Designing a minibinder against a Treponema DUF4406 protein

A tryptophan on a helix is the most distinctive residue of this site, offering a broad aromatic face among arginines, a lysine and a histidine. The target is a DUF4406 domain-containing protein from Treponema, possibly just one domain of it. All structures and binding effects here are computed: they are plausible, but none has been measured.

Target sequence: MNKIIYISGKITGDENYVKKFAEAERILTEKGFKVINPCKIGEYEFFSYEQFLHIDFALIDCCDALFMLPDWRNSKGAIREWHYAQAHGKTIIFQRELSEIEKKIVKQSPFL

Starting binder: NADLDRFARLYDELKREAETQEEKDVVDEYAPLVRIVAENPDDFSDEEIRGLIQQFLADIEEVRRR

Computed backbone of the complex, before any changes:
């Protein structure tokens, strides 16, 4: 599988964010996807919220799909990433759809 | 902002009208999103707010079909 998936979800205010993003990355990698885990950029602590969001939008431009963690509605960044991805024709995959992710991405690919 | 007011009214309406546990769960999941948008009006365009309204309606419709 050569599709690239960006993981979107709550980081600020979640003390377990590293673990939940890493678990999602592990699962998606095991299914054969290439994964962009934005937590790997977070070590640039001097970036502002808007600078991180700008970088994340550029990463989303490079992906085929967004994988939305269940907590995305409680994150300003993830909400904005959801809209950006939708507006730019990216496939949106919710956690409840994980069992059908391969079908959703293959279906969407011929029509993009 | 008319779209912010519309989103807040929609949330209140769907909260009152939720009948099944699945509907109530969707409403509860959207509570923080509605709050975040209302508290940060300069961070969300009218287009973003309208898209969120449509997603909320779609999520409710999905659980009503099941």
């Amino acid at each position: 599988m050569n599709k690239i998936i960006y993981i979107s979800g709550k980081i600020t205010g979640d003390e377990n964010y590293v673990k939940k993003f890493a678990e999602a990355e592990r699962i998606l990698t095991e299914k054969g996807f290439k994964v962009i885990n934005p937590c790997k950029i977070g070590e640039y602590e001097f970036f502002s919220y808007e600078q991180f969001l700008h970088i994340d939008f550029a990463l989303i431009d490079c992906c085929d799909a967004l994988f939305m963690l269940p907590d995305w509605r409680n994150s300003k960044g993830a909400i904005r990433e959801w809209h950006y991805a939708q507006a730019h024709g990216k496939t949106i995959i919710f956690q409840r759809e994980l069992s059908e992710i391969e079908k959703k991405i293959v279906k969407q690919s011929p029509f993009l | 902002n008319a779209d912010l007011d519309r989103f807040a009214r929609l949330y209140d309406e769907l909260k009152r009208e939720a009948e099944t546990q699945e509907e109530k769960d969707v409403v509860d999941e959207y509570a923080p999103l509605v709050r975040i948008v209302a508290e940060n009006p300069d961070d969300f365009s009218d287009e973003e707010i309208r898209g969120l309204i449509q997603q909320f309606l779609a999520d409710i419709e999905e659980v009503r079909r099941r």

The binder has 66 residues, so any higher number below belongs to the target. Its second helix lies along the target's W72 to K76, a loop passes K76 and R80, and its third helix runs past H83 and the tryptophan, W82, toward R96. Each round mutates the reference, the best design so far, and is compared with it.

Round 1 makes L33M and G51S, and predicted affinity rises. Like the leucine, M33 rests against the target's W72, R73 and I79 and forms a backbone hydrogen bond with R73. G51 hardly reaches W82, whereas serine lies against it, and the binder's E29 gains a salt bridge to R96. Covering more of the tryptophan may help, though neither mutation is tested alone. Both enter the reference.

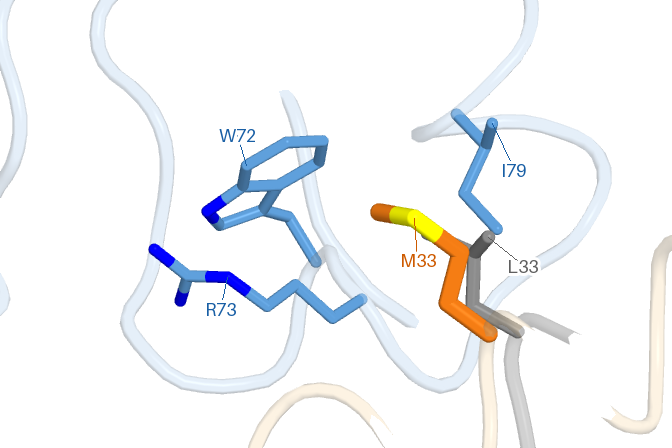
L33M beside W72, R73 and I79, with the old side chain in gray, the new one in orange and target residues in blue. In every panel, a dashed line is a polar contact in that particular model; the discussion ignores those that don't recur across predictions.

Round 2 combines P32R, D43E, E48L and Q55I, and the modelled interaction gets much weaker, with no reliable binding position found. In the reference, P32 touches the target's N74, D43 pairs with K76, E48 meets H83 and Q55 lies on W82. An added arginine may suit this positively charged site poorly, but any of these mutations could be responsible.

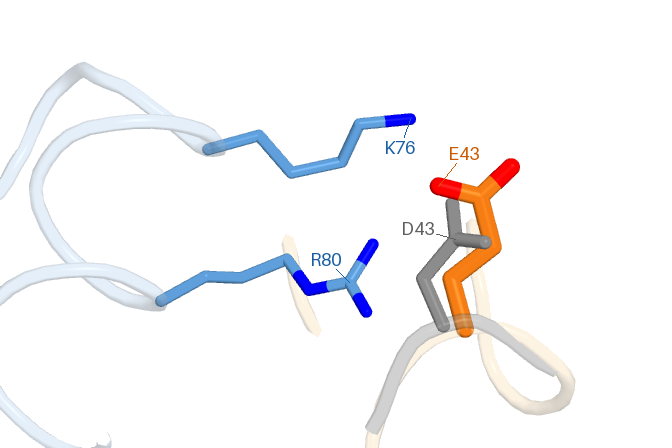
D43E near the target's K76 and R80, with the variant overlaid on the earlier pose.

With V27L, I36T, L52Q and R65S in round 3, predicted affinity falls sharply and the binder's placement becomes uncertain. Positions 27 and 65 have no lasting target contact. I36, however, covers the target from N74 to K76 along with I79, and L52 touches I79 and W82. Making both more polar probably costs hydrophobic packing.

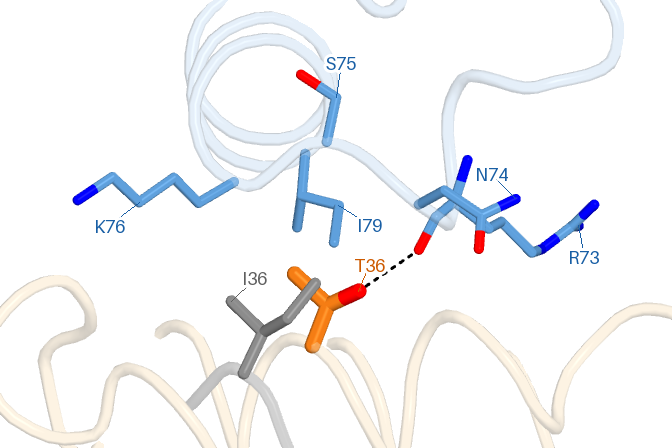
I36T with the target's R73, N74, S75, K76 and I79.

Round 4 brings N1G, E47D, E48T and L52A, and the design is superior by the score. Position 1 stays off the interface, and position 47 still only grazes H83. Threonine at 48 keeps the glutamate's contact with H83 and adds a hydrogen bond to it. Alanine at 52 gives up I79 but stays on W82.

Elsewhere, the binder's M33 reaches W82, Q55 reaches F94, and D59 takes over the salt bridge to R96 from E29. Smaller side chains may let the third helix settle more snugly, although the credit belongs to the group. All four mutations are carried forward.

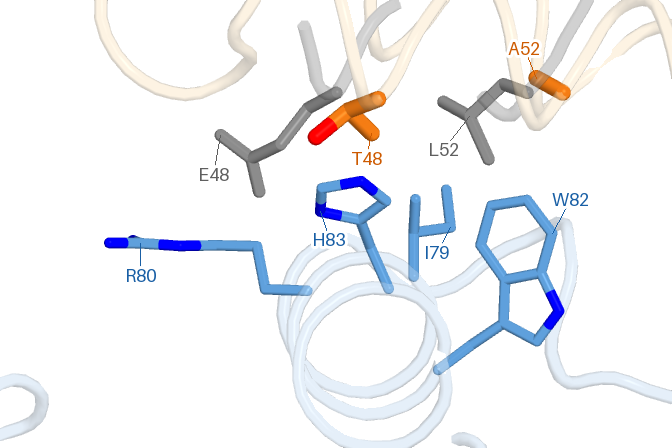
E48T and L52A facing the target's I79, R80, W82 and H83.

Round 5 tries E29V, R35Q, S45E and S51N, which prove far inferior by the score. No trustworthy complex emerges. Valine cannot reproduce E29's salt bridge to the target's R73, and asparagine may be too large where S51 touches W82 and hydrogen-bonds to Q86. R35 and S45 make only marginal contact in the reference.

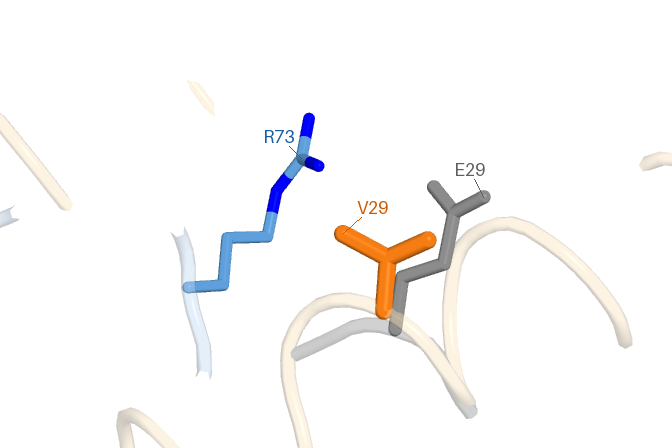
E29V beside the target's R73, with the variant placed on the earlier pose.

In round 6, I36L and F44L make the modelled interaction weaker. L36 keeps the target's N74 and S75 but loses K76 and I79, while L44 keeps I79 and R80 but loses K76. The binder's D43 gains a backbone hydrogen bond to R80, but N40 leaves K76, M33 leaves W82, and T48 loses its hydrogen bond to H83. Shape seems to matter as well as hydrophobicity: the leucines cover the lysine's long carbon chain less well.

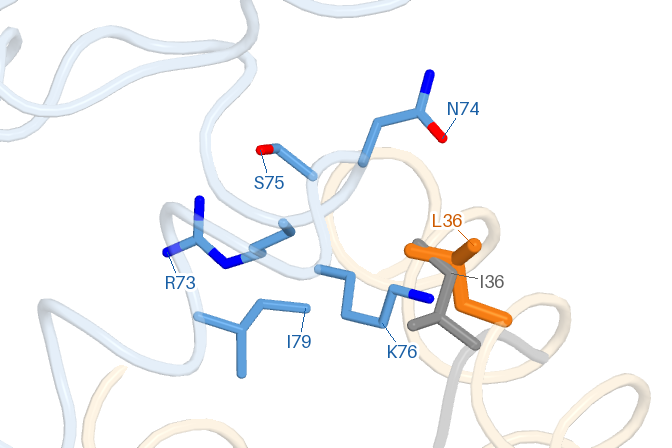
I36L alongside the target's R73 to K76 and I79.

Round 7 introduces Y30H, R35E, F44L and D59Q, and predicted affinity falls steeply, leaving no dependable pose. In the reference, Y30 lies against the target's R73 and hydrogen-bonds to it, while D59 forms salt bridges with R73 and R96. A smaller ring and a neutral amide probably hold these arginines less well, and the ring at 44 is gone too.

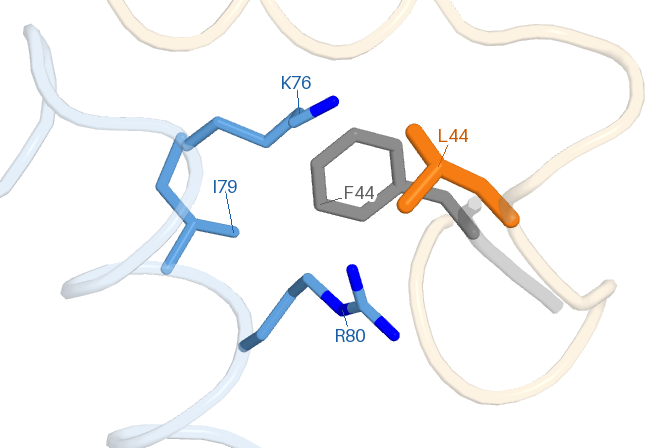
F44L near the target's K76, I79 and R80, with the variant superimposed on the earlier pose.

E29Y and T48Y, in round 8, leave the design far inferior by the score and without a settled position. The first removes the charge that pairs with the target's R73. The second puts a bulky ring where a small threonine meets H83, which may crowd the interface.

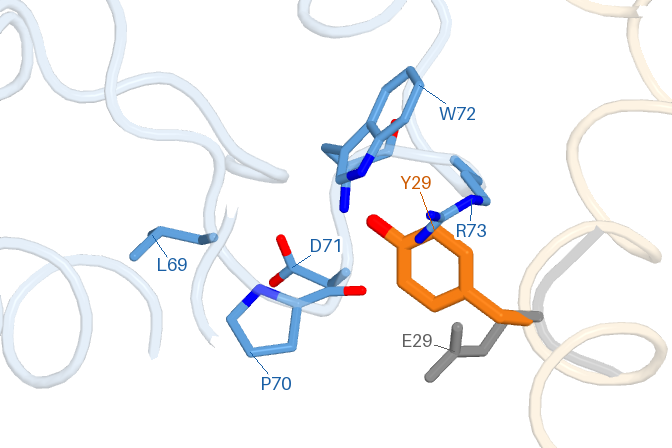
E29Y near the target's L69 to R73, with the variant laid over the earlier pose.

Round 9 makes L14F, N40D, T48I and R65S, and predicted affinity is essentially unchanged. Positions 14 and 65 remain away from the target, and D40 touches K76 as asparagine does. I48 still rests on H83 without the hydrogen bond, while the binder's M33 and A52 lose touch with W82. These contacts therefore seem dispensable here, unless other changes compensate. The reference stays.

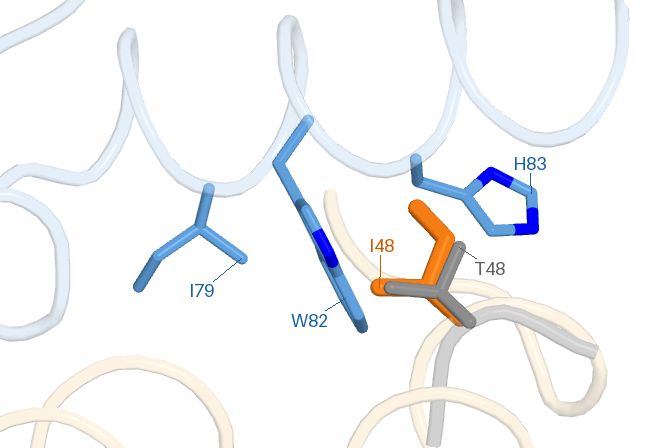
T48I among the target's I79, W82 and H83.

Round 10 pairs P32A with I36L, and the modelled interaction becomes much weaker. The model cannot place the binder with any certainty. Alanine removes the proline ring that rests on the target's N74, and leucine repeats a mutation seen alongside lost K76 and I79 contacts in round 6. Together they may loosen the second helix's fit.

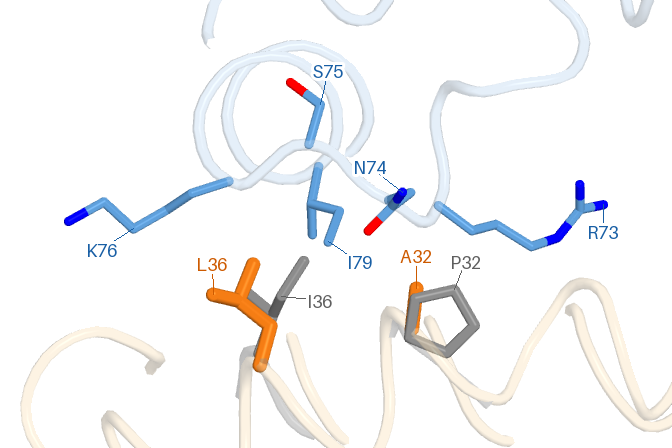
I36L and P32A by the target's R73 to K76 and I79, with the variant set on the earlier pose.

For P32V, I36V, N40D and T48S in round 11, predicted affinity falls a long way, and the pose is unreliable. N40D was tolerated in round 9, which directs suspicion to the others. They replace the proline on the target's N74 and trim side chains facing I79 and H83, plausibly leaving gaps.

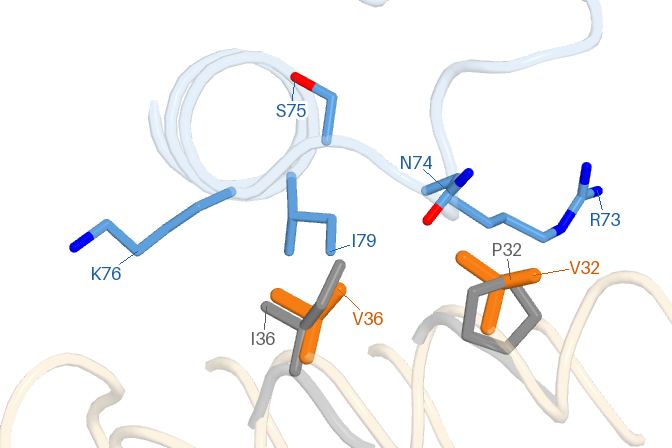
I36V and P32V near the target's R73 to K76 and I79, with the variant overlaid on the earlier pose.

Round 12 tests T48L and Q55V, and the result is far inferior by the score. L48 touches the target's I79 as well as H83 but cannot hydrogen-bond through its side chain. V55 stays on W82 but no longer reaches F94, and the binder's D59 loses its salt bridge to R96. Since round 9 tolerates losing the hydrogen bond, leucine's shape or the shorter reach at 55 is a likelier cause.

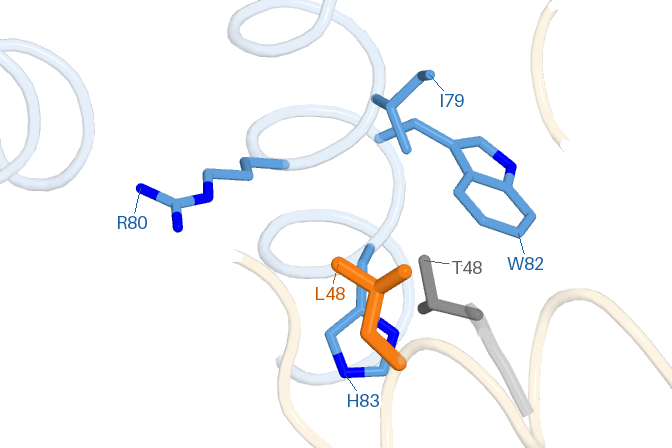
T48L with the target's I79, R80, W82 and H83.

In round 13, F44M, S45N, S51N and D59Y greatly weaken the modelled interaction, and no convincing arrangement is found. The binder gives up its ring against K76, I79 and R80, its small serine by W82 and Q86, and its acid between R73 and R96. Their effects cannot be separated.

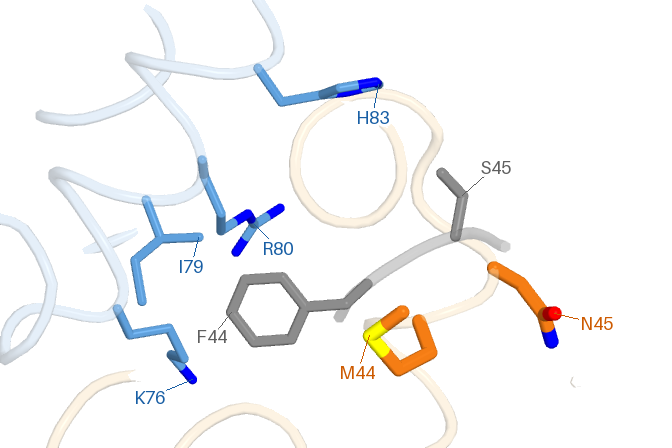
F44M and S45N near the target's K76, I79, R80 and H83, with the variant placed on the earlier pose.

With Y30V and Q55E in round 14, predicted affinity falls markedly. V30 still touches the target's R73 but lacks the tyrosine's hydrogen bond. E55 keeps the contacts with W82 and F94, so contacts explain little at that position. Placing a negative charge against aromatic rings may be costly, as may losing the tyrosine.

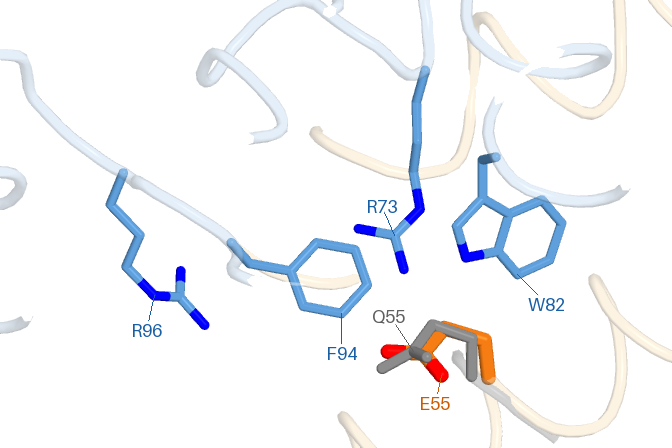
Q55E with the target's R73, W82, F94 and R96.

Round 15 combines E29L, M33L, F44Y and S51N, and the design is far inferior by the score, with its placement in doubt. Leucine at 33 made similar contacts in the starting binder. Likelier causes are the missing charge beside the target's R73, the added hydroxyl near K76, I79 and R80, or the larger side chain against W82.

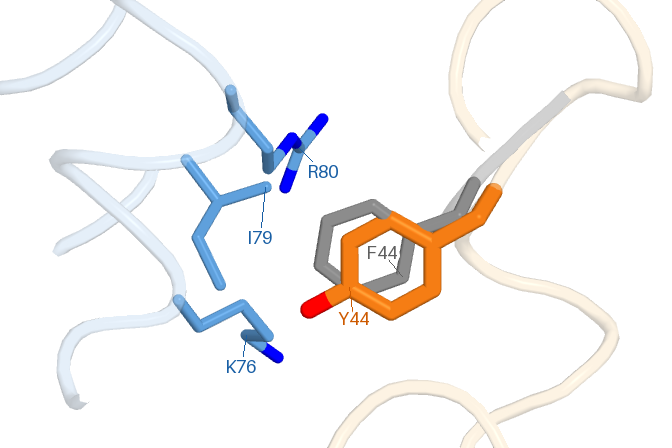
F44Y by the target's K76, I79 and R80, with the variant laid over the earlier pose.

P32G, F44L, D47L and A52S follow in round 16, and the modelled interaction gets much weaker, yielding no credible pose. Glycine offers no side chain to the target's N74, leucine again replaces the ring near K76, and serine brings a hydroxyl to W82. D47 only brushes H83 in the reference, so the contacts say little about its replacement.

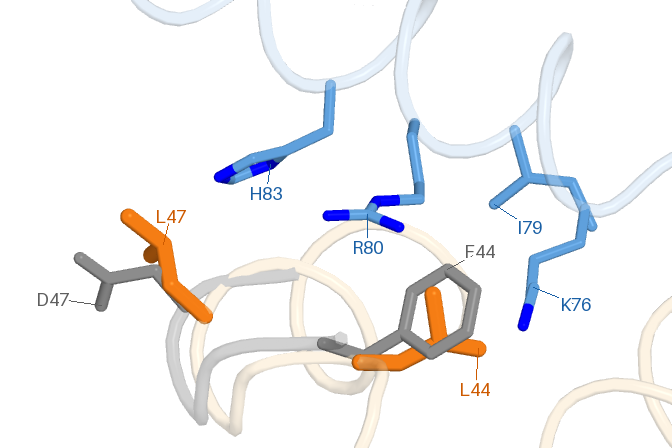
F44L and D47L near the target's K76, I79, R80 and H83, with the variant set on the earlier pose.

The best design overall comes from round 4 and carries N1G, L33M, E47D, E48T, G51S and L52A. Its predicted affinity is far above that of the start, and its interface is modelled with confidence.

Final binder: GADLDRFARLYDELKREAETQEEKDVVDEYAPMVRIVAENPDDFSDDTIRSAIQQFLADIEEVRRR

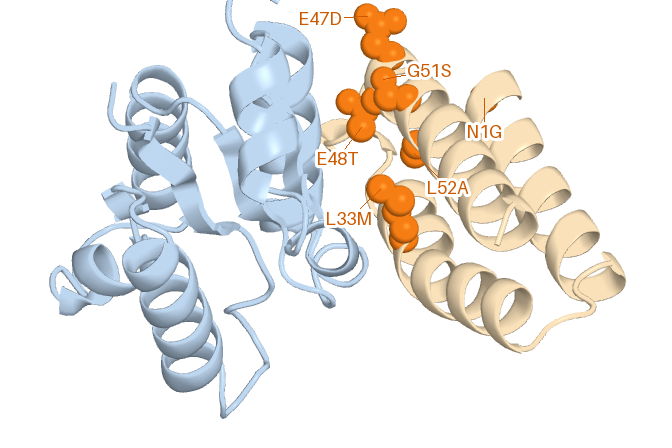
The whole final complex, with the target in pale blue, the binder in pale orange and side chains that differ from the start as orange spheres.

For this target, the predictions favor acids at binder positions 29, 43 and 59, facing R73, K76 and R96, with tyrosine at 30 against R73. They favor close nonpolar packing from P32, M33, I36 and F44 over the stretch from W72 to R80. Around the target's W82 and H83, they favor threonine at 48 (isoleucine appears tolerated), small residues at 51 and 52, and a neutral glutamine at 55 that reaches F94.

The changes to avoid are removing those acids, replacing P32, Y30 or Q55, reshaping I36 or F44 even conservatively, and putting leucine or tyrosine at 48 or asparagine at 51. Because every round changes several residues at once, each of these preferences remains an inference.